Substitutions in a minibinder against the tail terminator

Target, the tail terminator from Rhizobiaceae: MADPRELILARLAVVAATVEDIRKVKRNEFSQDETVLPLAVILDGDETADERDPVSRPPTAPRIMTMTPEIYLIVADKATTVGTKVNLMRSRFINAVANDAELAALTKDREGGRYEGAASGLSRGRSMIGEVGLSFSFRYVLRPGSI

Starting minibinder: MSMYLSEEEREEAYRELKELADQLVGPERERFRRRVERAYEENYKVRFKLAKALLRKEIRKLRRRQ

Structure prediction before any mutation:
Amino acid sequence: MADPRELILARLAVVAATVEDIRKVKRNEFSQDETVLPLAVILDGDETADERDPVSRPPTAPRIMTMTPEIYLIVADKATTVGTKVNLMRSRFINAVANDAELAALTKDREGGRYEGAASGLSRGRSMIGEVGLSFSFRYVLRPGSI
Amino acid sequence: MSMYLSEEEREEAYRELKELADQLVGPERERFRRRVERAYEENYKVRFKLAKALLRKEIRKLRRRQ
């Protein structure tokens, strides 16, 4: 398979599975039921092309693409500690993405995944549920006609 | 406390985020419009919060260039 979008997303799932204490990784699925926690959910991001390409380029010319996947980390803990646990999982995930050489190799100029930001939430189930959504961006070269 | 917004909250969050996205221009505007649509479709509370945080960041960047 030579599709850089899919290669990056598949590798991101592998990286998620290496993060200490993540017990399950899902891709493009939300489960509201008795999910195994801590859980990482990866949502494929939109793919958009760099607008700086000359208009006269043939349709097979290489293009620099940006993809923005989202990762949701979901943990359960006591109300007094869930925030700390969510932030620990967040920092572990950010480090795992930043340090993964295979992810970097799939991107333009070995840039890897750029951390763009996060937002957190709490919800109540049988225990306190801490949630954090992370956004990364990945740039890569797409070669139409040779995917 | 739920992982999802009520119907009223969902519609209000959507309206707010669409207004924020409309302040952007070019490919960022379209990228964020799609992100807002997906947050609406999933109705996952944290997804709305993430979209809002990223939108506010982009709007600040745009205003510094003016």

All structures and binding changes here are computed rather than measured, and reflect how favorably each variant's predicted interface is rated.

1. M1Q and D22N, made on the starting design as the first template, leave computed binding about the same. The binder's Met1 rests against target Leu122, Ser123 and Arg124, with a backbone-to-backbone hydrogen bond to Arg124. Gln1 keeps only the Ser123 packing and that hydrogen bond, which needs no particular side chain. Binder position 22, in helix 1, has no lasting target contact as Asp or Asn. The template stays as it is.

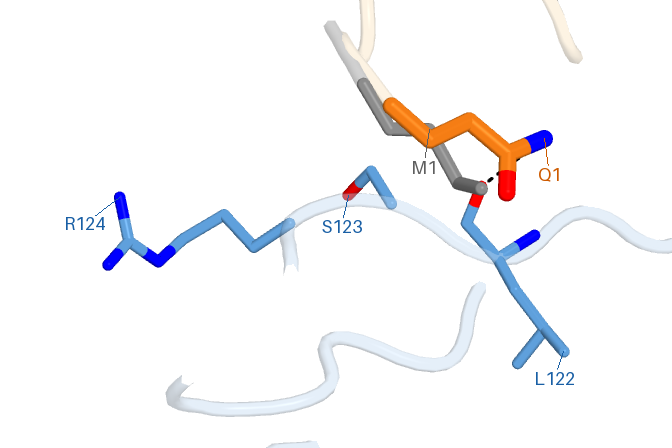
M1Q beside target Leu122, Ser123 and Arg124, with the old side chain in gray, the new one in orange and target residues in blue. Dashes in these pictures mark polar contacts in a single prediction; the text counts only contacts that most of the models share.

2. With P27G, computed binding is essentially unchanged. Pro27, in the binder's helix 2, lies against target Glu51, and glycine gives up that contact along with the ring. The contact therefore seems to contribute little. The substitution is not kept.

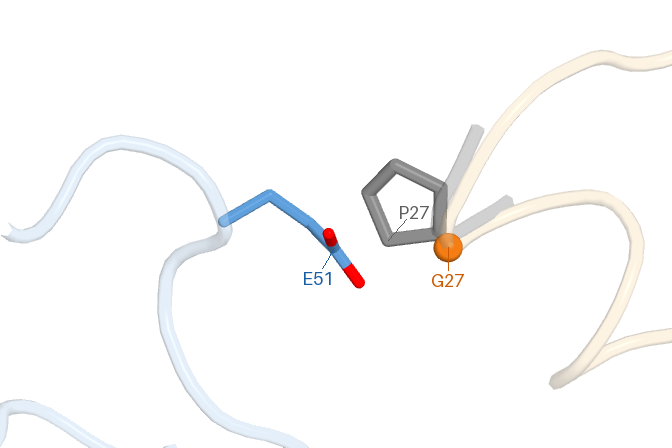
P27G next to target Glu51.

3. M1I, R47Q and L50Q together send computed binding sharply down. In the template's helix 3, Arg47 lies against target Leu43 and Tyr72 and forms a salt bridge with Glu70, while Leu50 sits on the target's strands among Glu70, Ala118, Ala119, Gly133 and Ser135. The variant cannot be placed reliably on the target, so its contacts are unknown. Glutamine removes a charge at 47 and makes 50 polar, and either seems a likelier cause than the change at position 1, though the trial does not separate them. All are discarded.

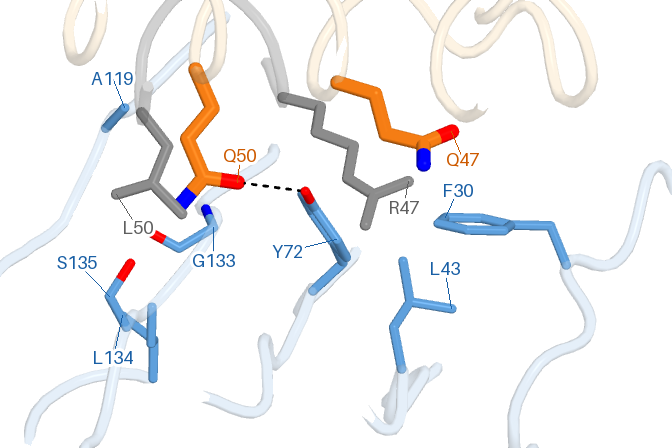
L50Q and R47Q among target residues including Leu43, Tyr72, Gly133 and Ser135.

4. Y4K with R35Y brings computed binding down. Binder Tyr4 packs against and hydrogen-bonds to target Gln32, which Lys4 only grazes. Binder Arg35, in helix 2, has a salt bridge to target Glu70 and hydrogen bonds to Thr68 and Ser135; Tyr35 contacts only Glu70, with a hydrogen bond replacing the charge pair. Elsewhere, binder Arg34 loses its salt bridge to target Asp46, and binder Tyr44 comes off target Tyr72 and Glu131. New contacts, such as binder Ser2 with target Ser123, apparently do not compensate. The template is retained.

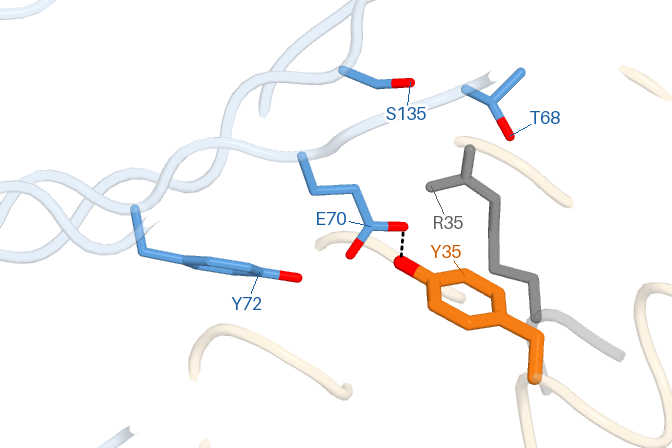
R35Y with target Thr68, Glu70, Tyr72 and Ser135.

5. On making A53V, computed binding goes up. Ala53, in the binder's helix 3, lightly touches target Ala118, and valine brushes Ala119 as well. The change in contact is small, but a larger nonpolar side chain plausibly fills the space over these short target residues better. This variant becomes the template.

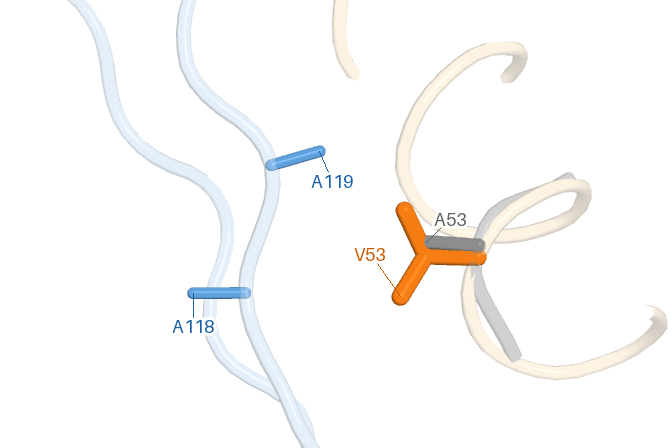
A53V beside target Ala118 and Ala119.

6. V46K takes computed binding far down. Val46, in the binder's helix 3, nestles against target Tyr72 and Glu131; with lysine there, the prediction finds no dependable binding arrangement. A nearby glutamate might seem to invite a positive charge, but the result suggests that this site needs compact, nonpolar packing and cannot accommodate a long, charged side chain. Val46 stays.

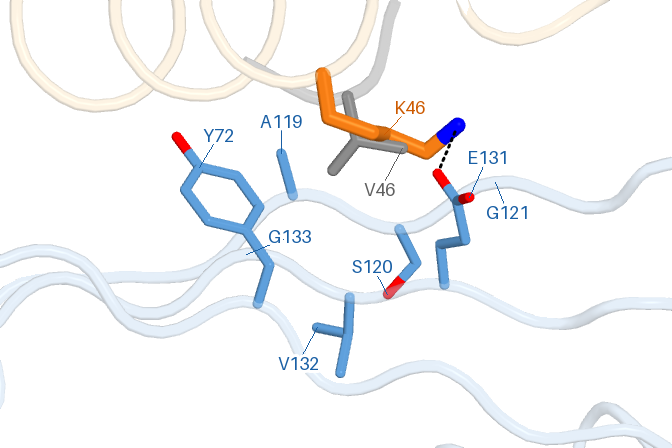
V46K among target residues including Tyr72, Glu131 and Val132.

7. After Y4F and A51L, computed binding holds about level. Binder Tyr4 only skims target Gln32 in this template, and Phe4 settles against it more fully. Leu51, in the binder's helix 3, just reaches target Glu70, where alanine has no consistent contact. Binder Arg35 meanwhile loses its hydrogen bond to target Thr68. These small shifts may cancel or simply matter little, and neither substitution is adopted here.

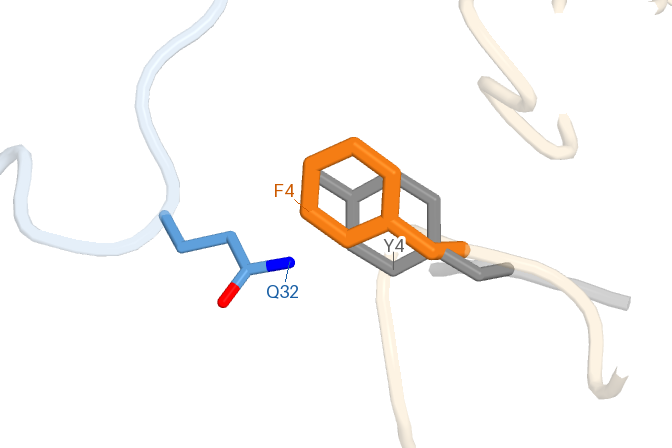
Y4F next to target Gln32.

8. With R38K, N43G and A51L, computed binding goes up. Lys38, in the binder's helix 2, preserves arginine's salt bridge to target Asp46. Binder loop position 43 stays out of regular contact, and Leu51 again grazes target Glu70. Hydrogen bonds appear from binder Arg31, Arg35 and Tyr44 to target Thr48, Ser135 and Glu131, respectively, while Arg35 loses its bond to Thr68. Glycine may let the loop settle differently, but no substitution can be credited alone. All three enter the template.

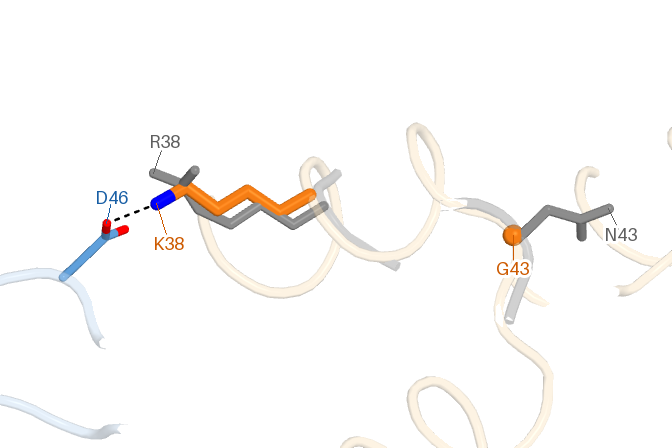
R38K and N43G with target Asp46.

9. M3R and E42S move computed binding up. Met3, in the binder's N-terminal loop, leans on target Glu131; Arg3 keeps that packing and adds a salt bridge. In helix 2, binder Glu42 faintly touches target Phe30 and Leu43, and the shorter Ser42 does not. Binder Met1 and Lys45 lose their contacts with target Leu122. The new charge pair is a plausible source of the gain, although removing a negative charge near an acidic surface could also help. Both are carried forward.

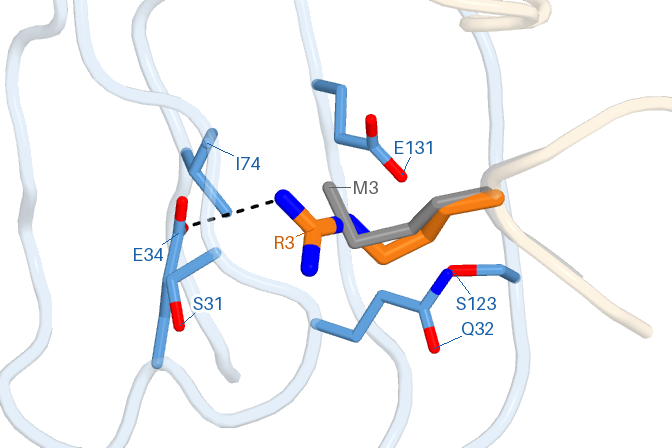
M3R with nearby target residues including Ser31, Gln32 and Glu131.

10. Under Y44D and K57H, computed binding goes down. The binder's loop residue Tyr44 lies against target Phe30, Tyr72 and Glu131 and hydrogen-bonds to Glu131. Asp44 loses this and puts a negative charge near that glutamate. In helix 3, binder Lys57 holds target Glu116 through a salt bridge and a hydrogen bond to its backbone, neither of which His57 maintains. Either loss could explain the decline, and the template is left alone.

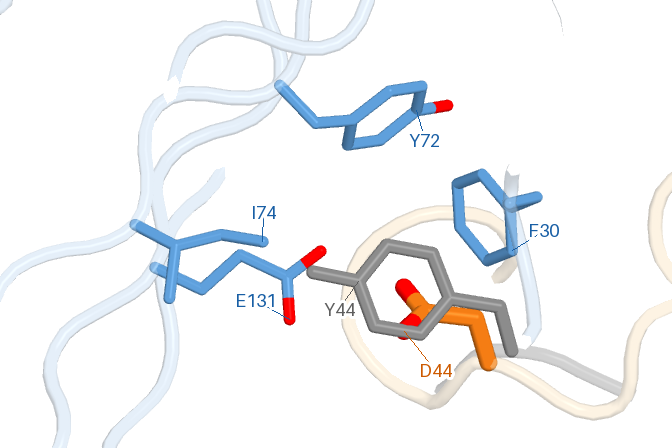
Y44D with target Phe30, Tyr72, Ile74 and Glu131.

11. R56E makes no real difference to computed binding. Position 56 is in the binder's helix 3, but neither arginine nor glutamate there engages the target persistently, which probably explains why a charge reversal is tolerated. The template keeps Arg56.

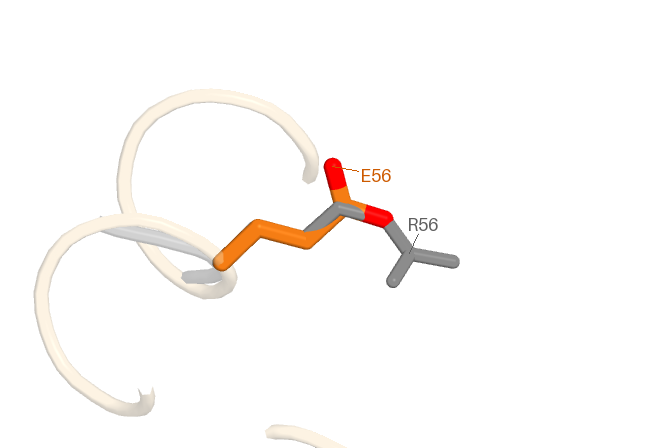
R56E, with no target residue near enough to be drawn.

12. P27V and R31P leave computed binding roughly where it is. Binder position 27 has no stable target contact in either design. Binder Arg31 hydrogen-bonds to target Thr48 and lies along Thr48 and Thr66, whereas Pro31 retains only the Thr48 packing. The arginine's extra contacts appear dispensable, and this part of helix 2 seems to tolerate a residue that often disrupts helices. Neither substitution is kept.

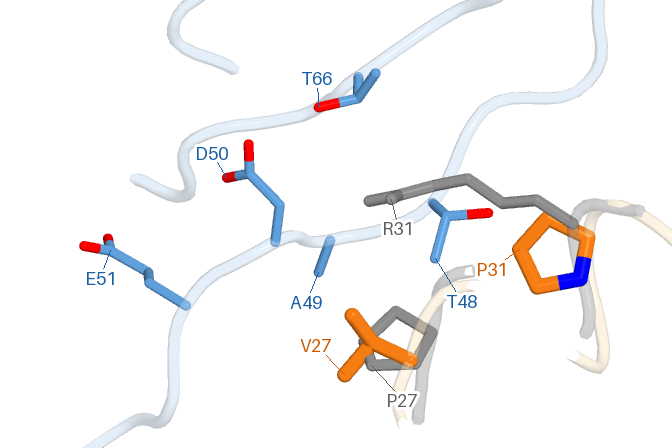
R31P and P27V near target residues including Thr48, Glu51 and Thr66.

13. Y4F, R31H and K45R push computed binding up. Binder Phe4 rests on target Gln32 just as tyrosine does. Binder His31 trades arginine's contacts with target Thr48 and Thr66 for packing against Thr68, and binder position 45 has no sustained target contact before or after. Histidine makes the most visible difference, but the contacts do not clearly explain the gain or assign it to one substitution. The template takes all three.

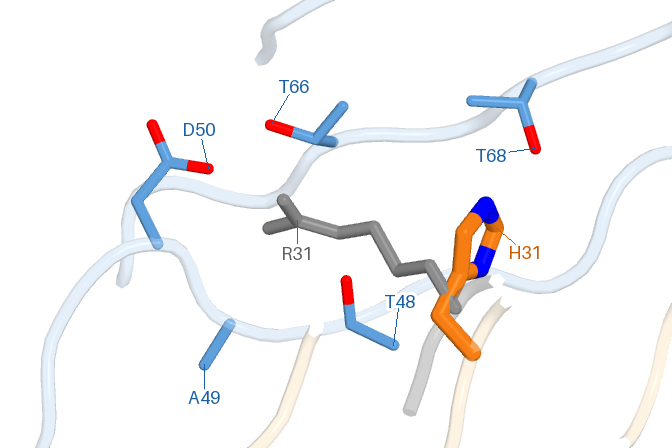
R31H near target residues including Thr48, Thr66 and Thr68.

14. With H31S and L54S, computed binding goes down steeply. Leu54, in the binder's helix 3, covers target Glu116 and Ser135, while Ser54 hardly reaches Ser135. Binder Ser31 exchanges the packing on target Thr68 for a hydrogen bond to Asp46. Binder Arg35 loses its bond to target Ser135, although Leu50 picks up target Tyr72 and Ala119. Since position 31 accepts quite different residues, the loss of leucine's nonpolar bulk is the likelier cause, though it is not tested alone. Both are dropped.

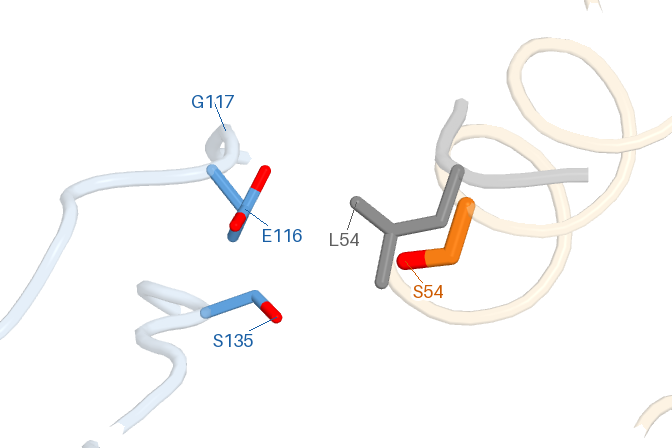
L54S with target Glu116, Gly117 and Ser135.

15. Y44D on its own brings computed binding down. Binder Asp44 still touches target Phe30, but loses tyrosine's packing on Tyr72 and Glu131 and faces Glu131 with a like charge in place of a hydrogen bond. Binder Arg3 also loses its packing on target Glu131 and its bond to the Ser31 backbone, and binder His31 leaves target Thr68. Y44D is thus unfavorable even without K57H, probably through both lost ring packing and repulsion. Tyr44 remains.

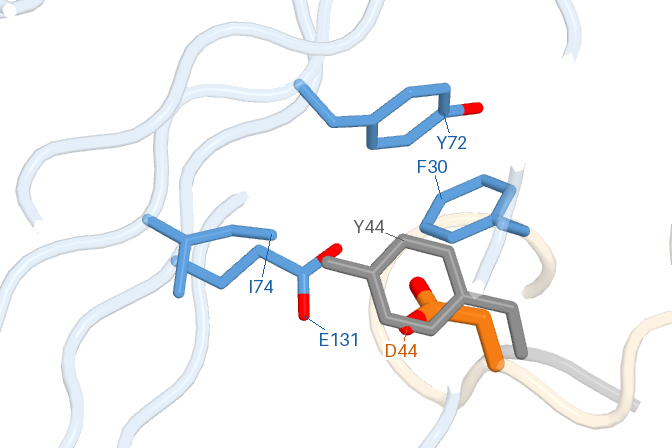
Y44D beside target Phe30, Tyr72, Ile74 and Glu131.

16. M1W, Y44F and L50Q drive computed binding far down. No trustworthy complex emerges, so the new contacts cannot be read. In the template, binder Met1 bonds to target Arg124 through its backbone, which tryptophan could in principle also do. Phe44 keeps the ring but lacks the hydroxyl that can bond to target Glu131. Suspicion falls mainly on L50Q, shared with the similar result in trial 3, though it has companions both times. None is carried forward.

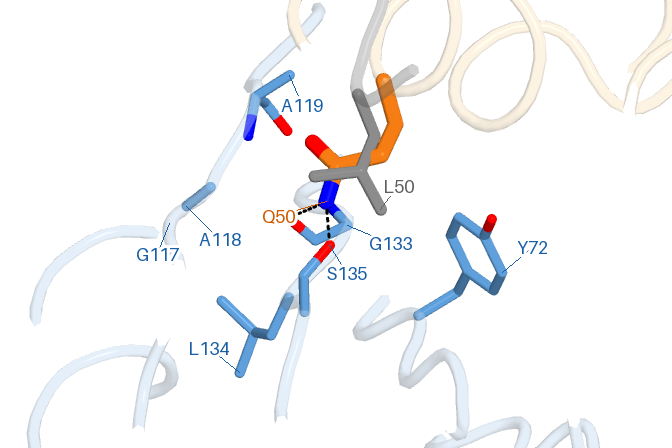
L50Q among target residues including Ala118, Gly133 and Ser135.

17. With L50R alone, computed binding goes down by a wide margin. Binder Leu50 fits against target Glu70, Ala118, Gly133 and Ser135, and the arginine variant has no convincing placement on the target. This patch of mostly small residues probably suits close nonpolar packing and leaves little room or water for a large charged group, even with Glu70 nearby. That reading also fits both glutamine variants. The template keeps Leu50.

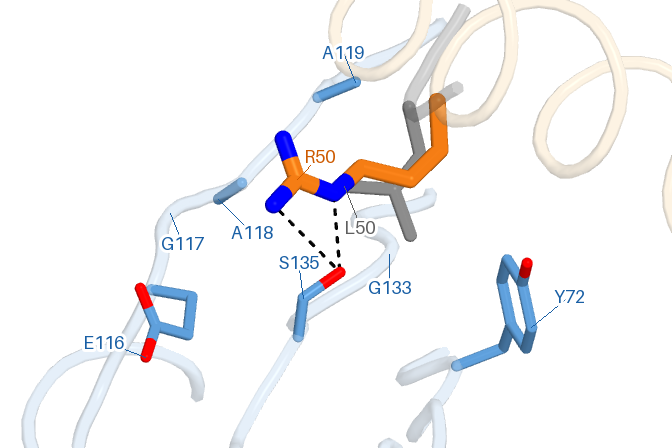
L50R among target residues including Tyr72, Ala118, Gly133 and Ser135.

18. H31R and R47Y pull computed binding strongly down. Binder Tyr47 still lies against target Leu43 and Tyr72 but cannot form arginine's salt bridge to Glu70. Binder Arg31 rests on target Asp46 instead of Thr68, and binder Arg3 and Arg35 lose their hydrogen bonds to target Ser31 and Ser135. Because earlier templates carry Arg31, the lost charge pair at 47 is the more probable main cause, consistent with trial 3. The template does not change.

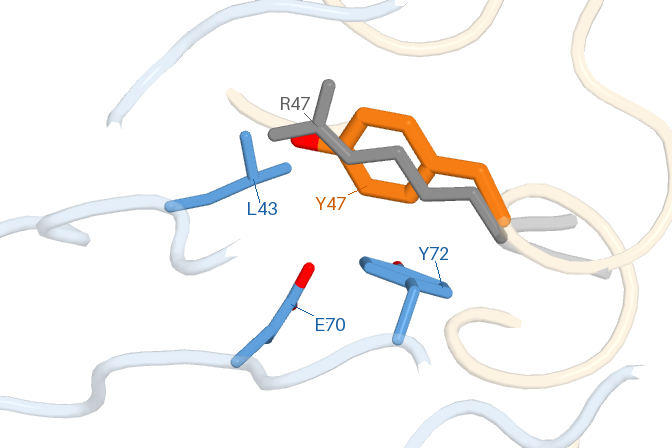
R47Y with target Leu43, Glu70 and Tyr72.

The best design overall is the template from trial 13: MSRFLSEEEREEAYRELKELADQLVGPEREHFRRRVEKAYESGYRVRFKLLKVLLRKEIRKLRRRQ

It carries M3R, Y4F, R31H, R38K, E42S, N43G, K45R, A51L and A53V. Its computed binding is far above that of the starting design, and its interface is predicted with confidence.

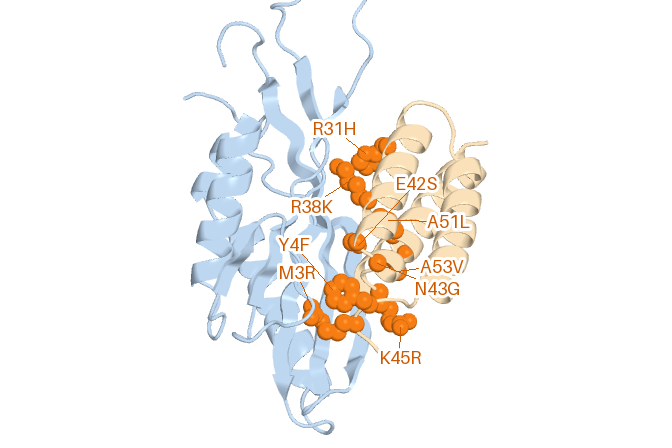
The whole final complex, with the target in pale blue, the binder in pale orange and side chains that differ from the start as orange spheres.

The predictions favor a binder that lays a nonpolar face of helix 3 across the target's strands: Val46 on target Tyr72, Glu131 and Val132, Leu50 over Ala118 and Gly133, and Leu54 on Glu116 and Ser135. Valine is preferred to alanine at binder position 53, the only gain traced to a single substitution. In the preceding loop, Tyr44 supplies an aromatic ring for target Phe30 and Tyr72 and a hydrogen bond to Glu131.

Around this core, the predictions favor positive side chains paired with the target's acidic ones: binder Arg3 with Glu131, Arg34 and Lys38 with Asp46, Arg35 and Arg47 with Glu70, and Lys57 with Glu116. Support for these pairs comes from modelled contacts and combined substitutions, so their individual worth is less certain. Binder positions 1, 22, 27 and 56 tolerate some change, as does 31, while position 4 accepts tyrosine or phenylalanine.

The clearest things to avoid in the binder are long, positively charged residues at 46 or 50, even with a target glutamate close by, and aspartate at 44. Combined substitutions also argue against polar replacements for Leu50 or Leu54, and against trading Arg35 or Arg47 for neutral residues.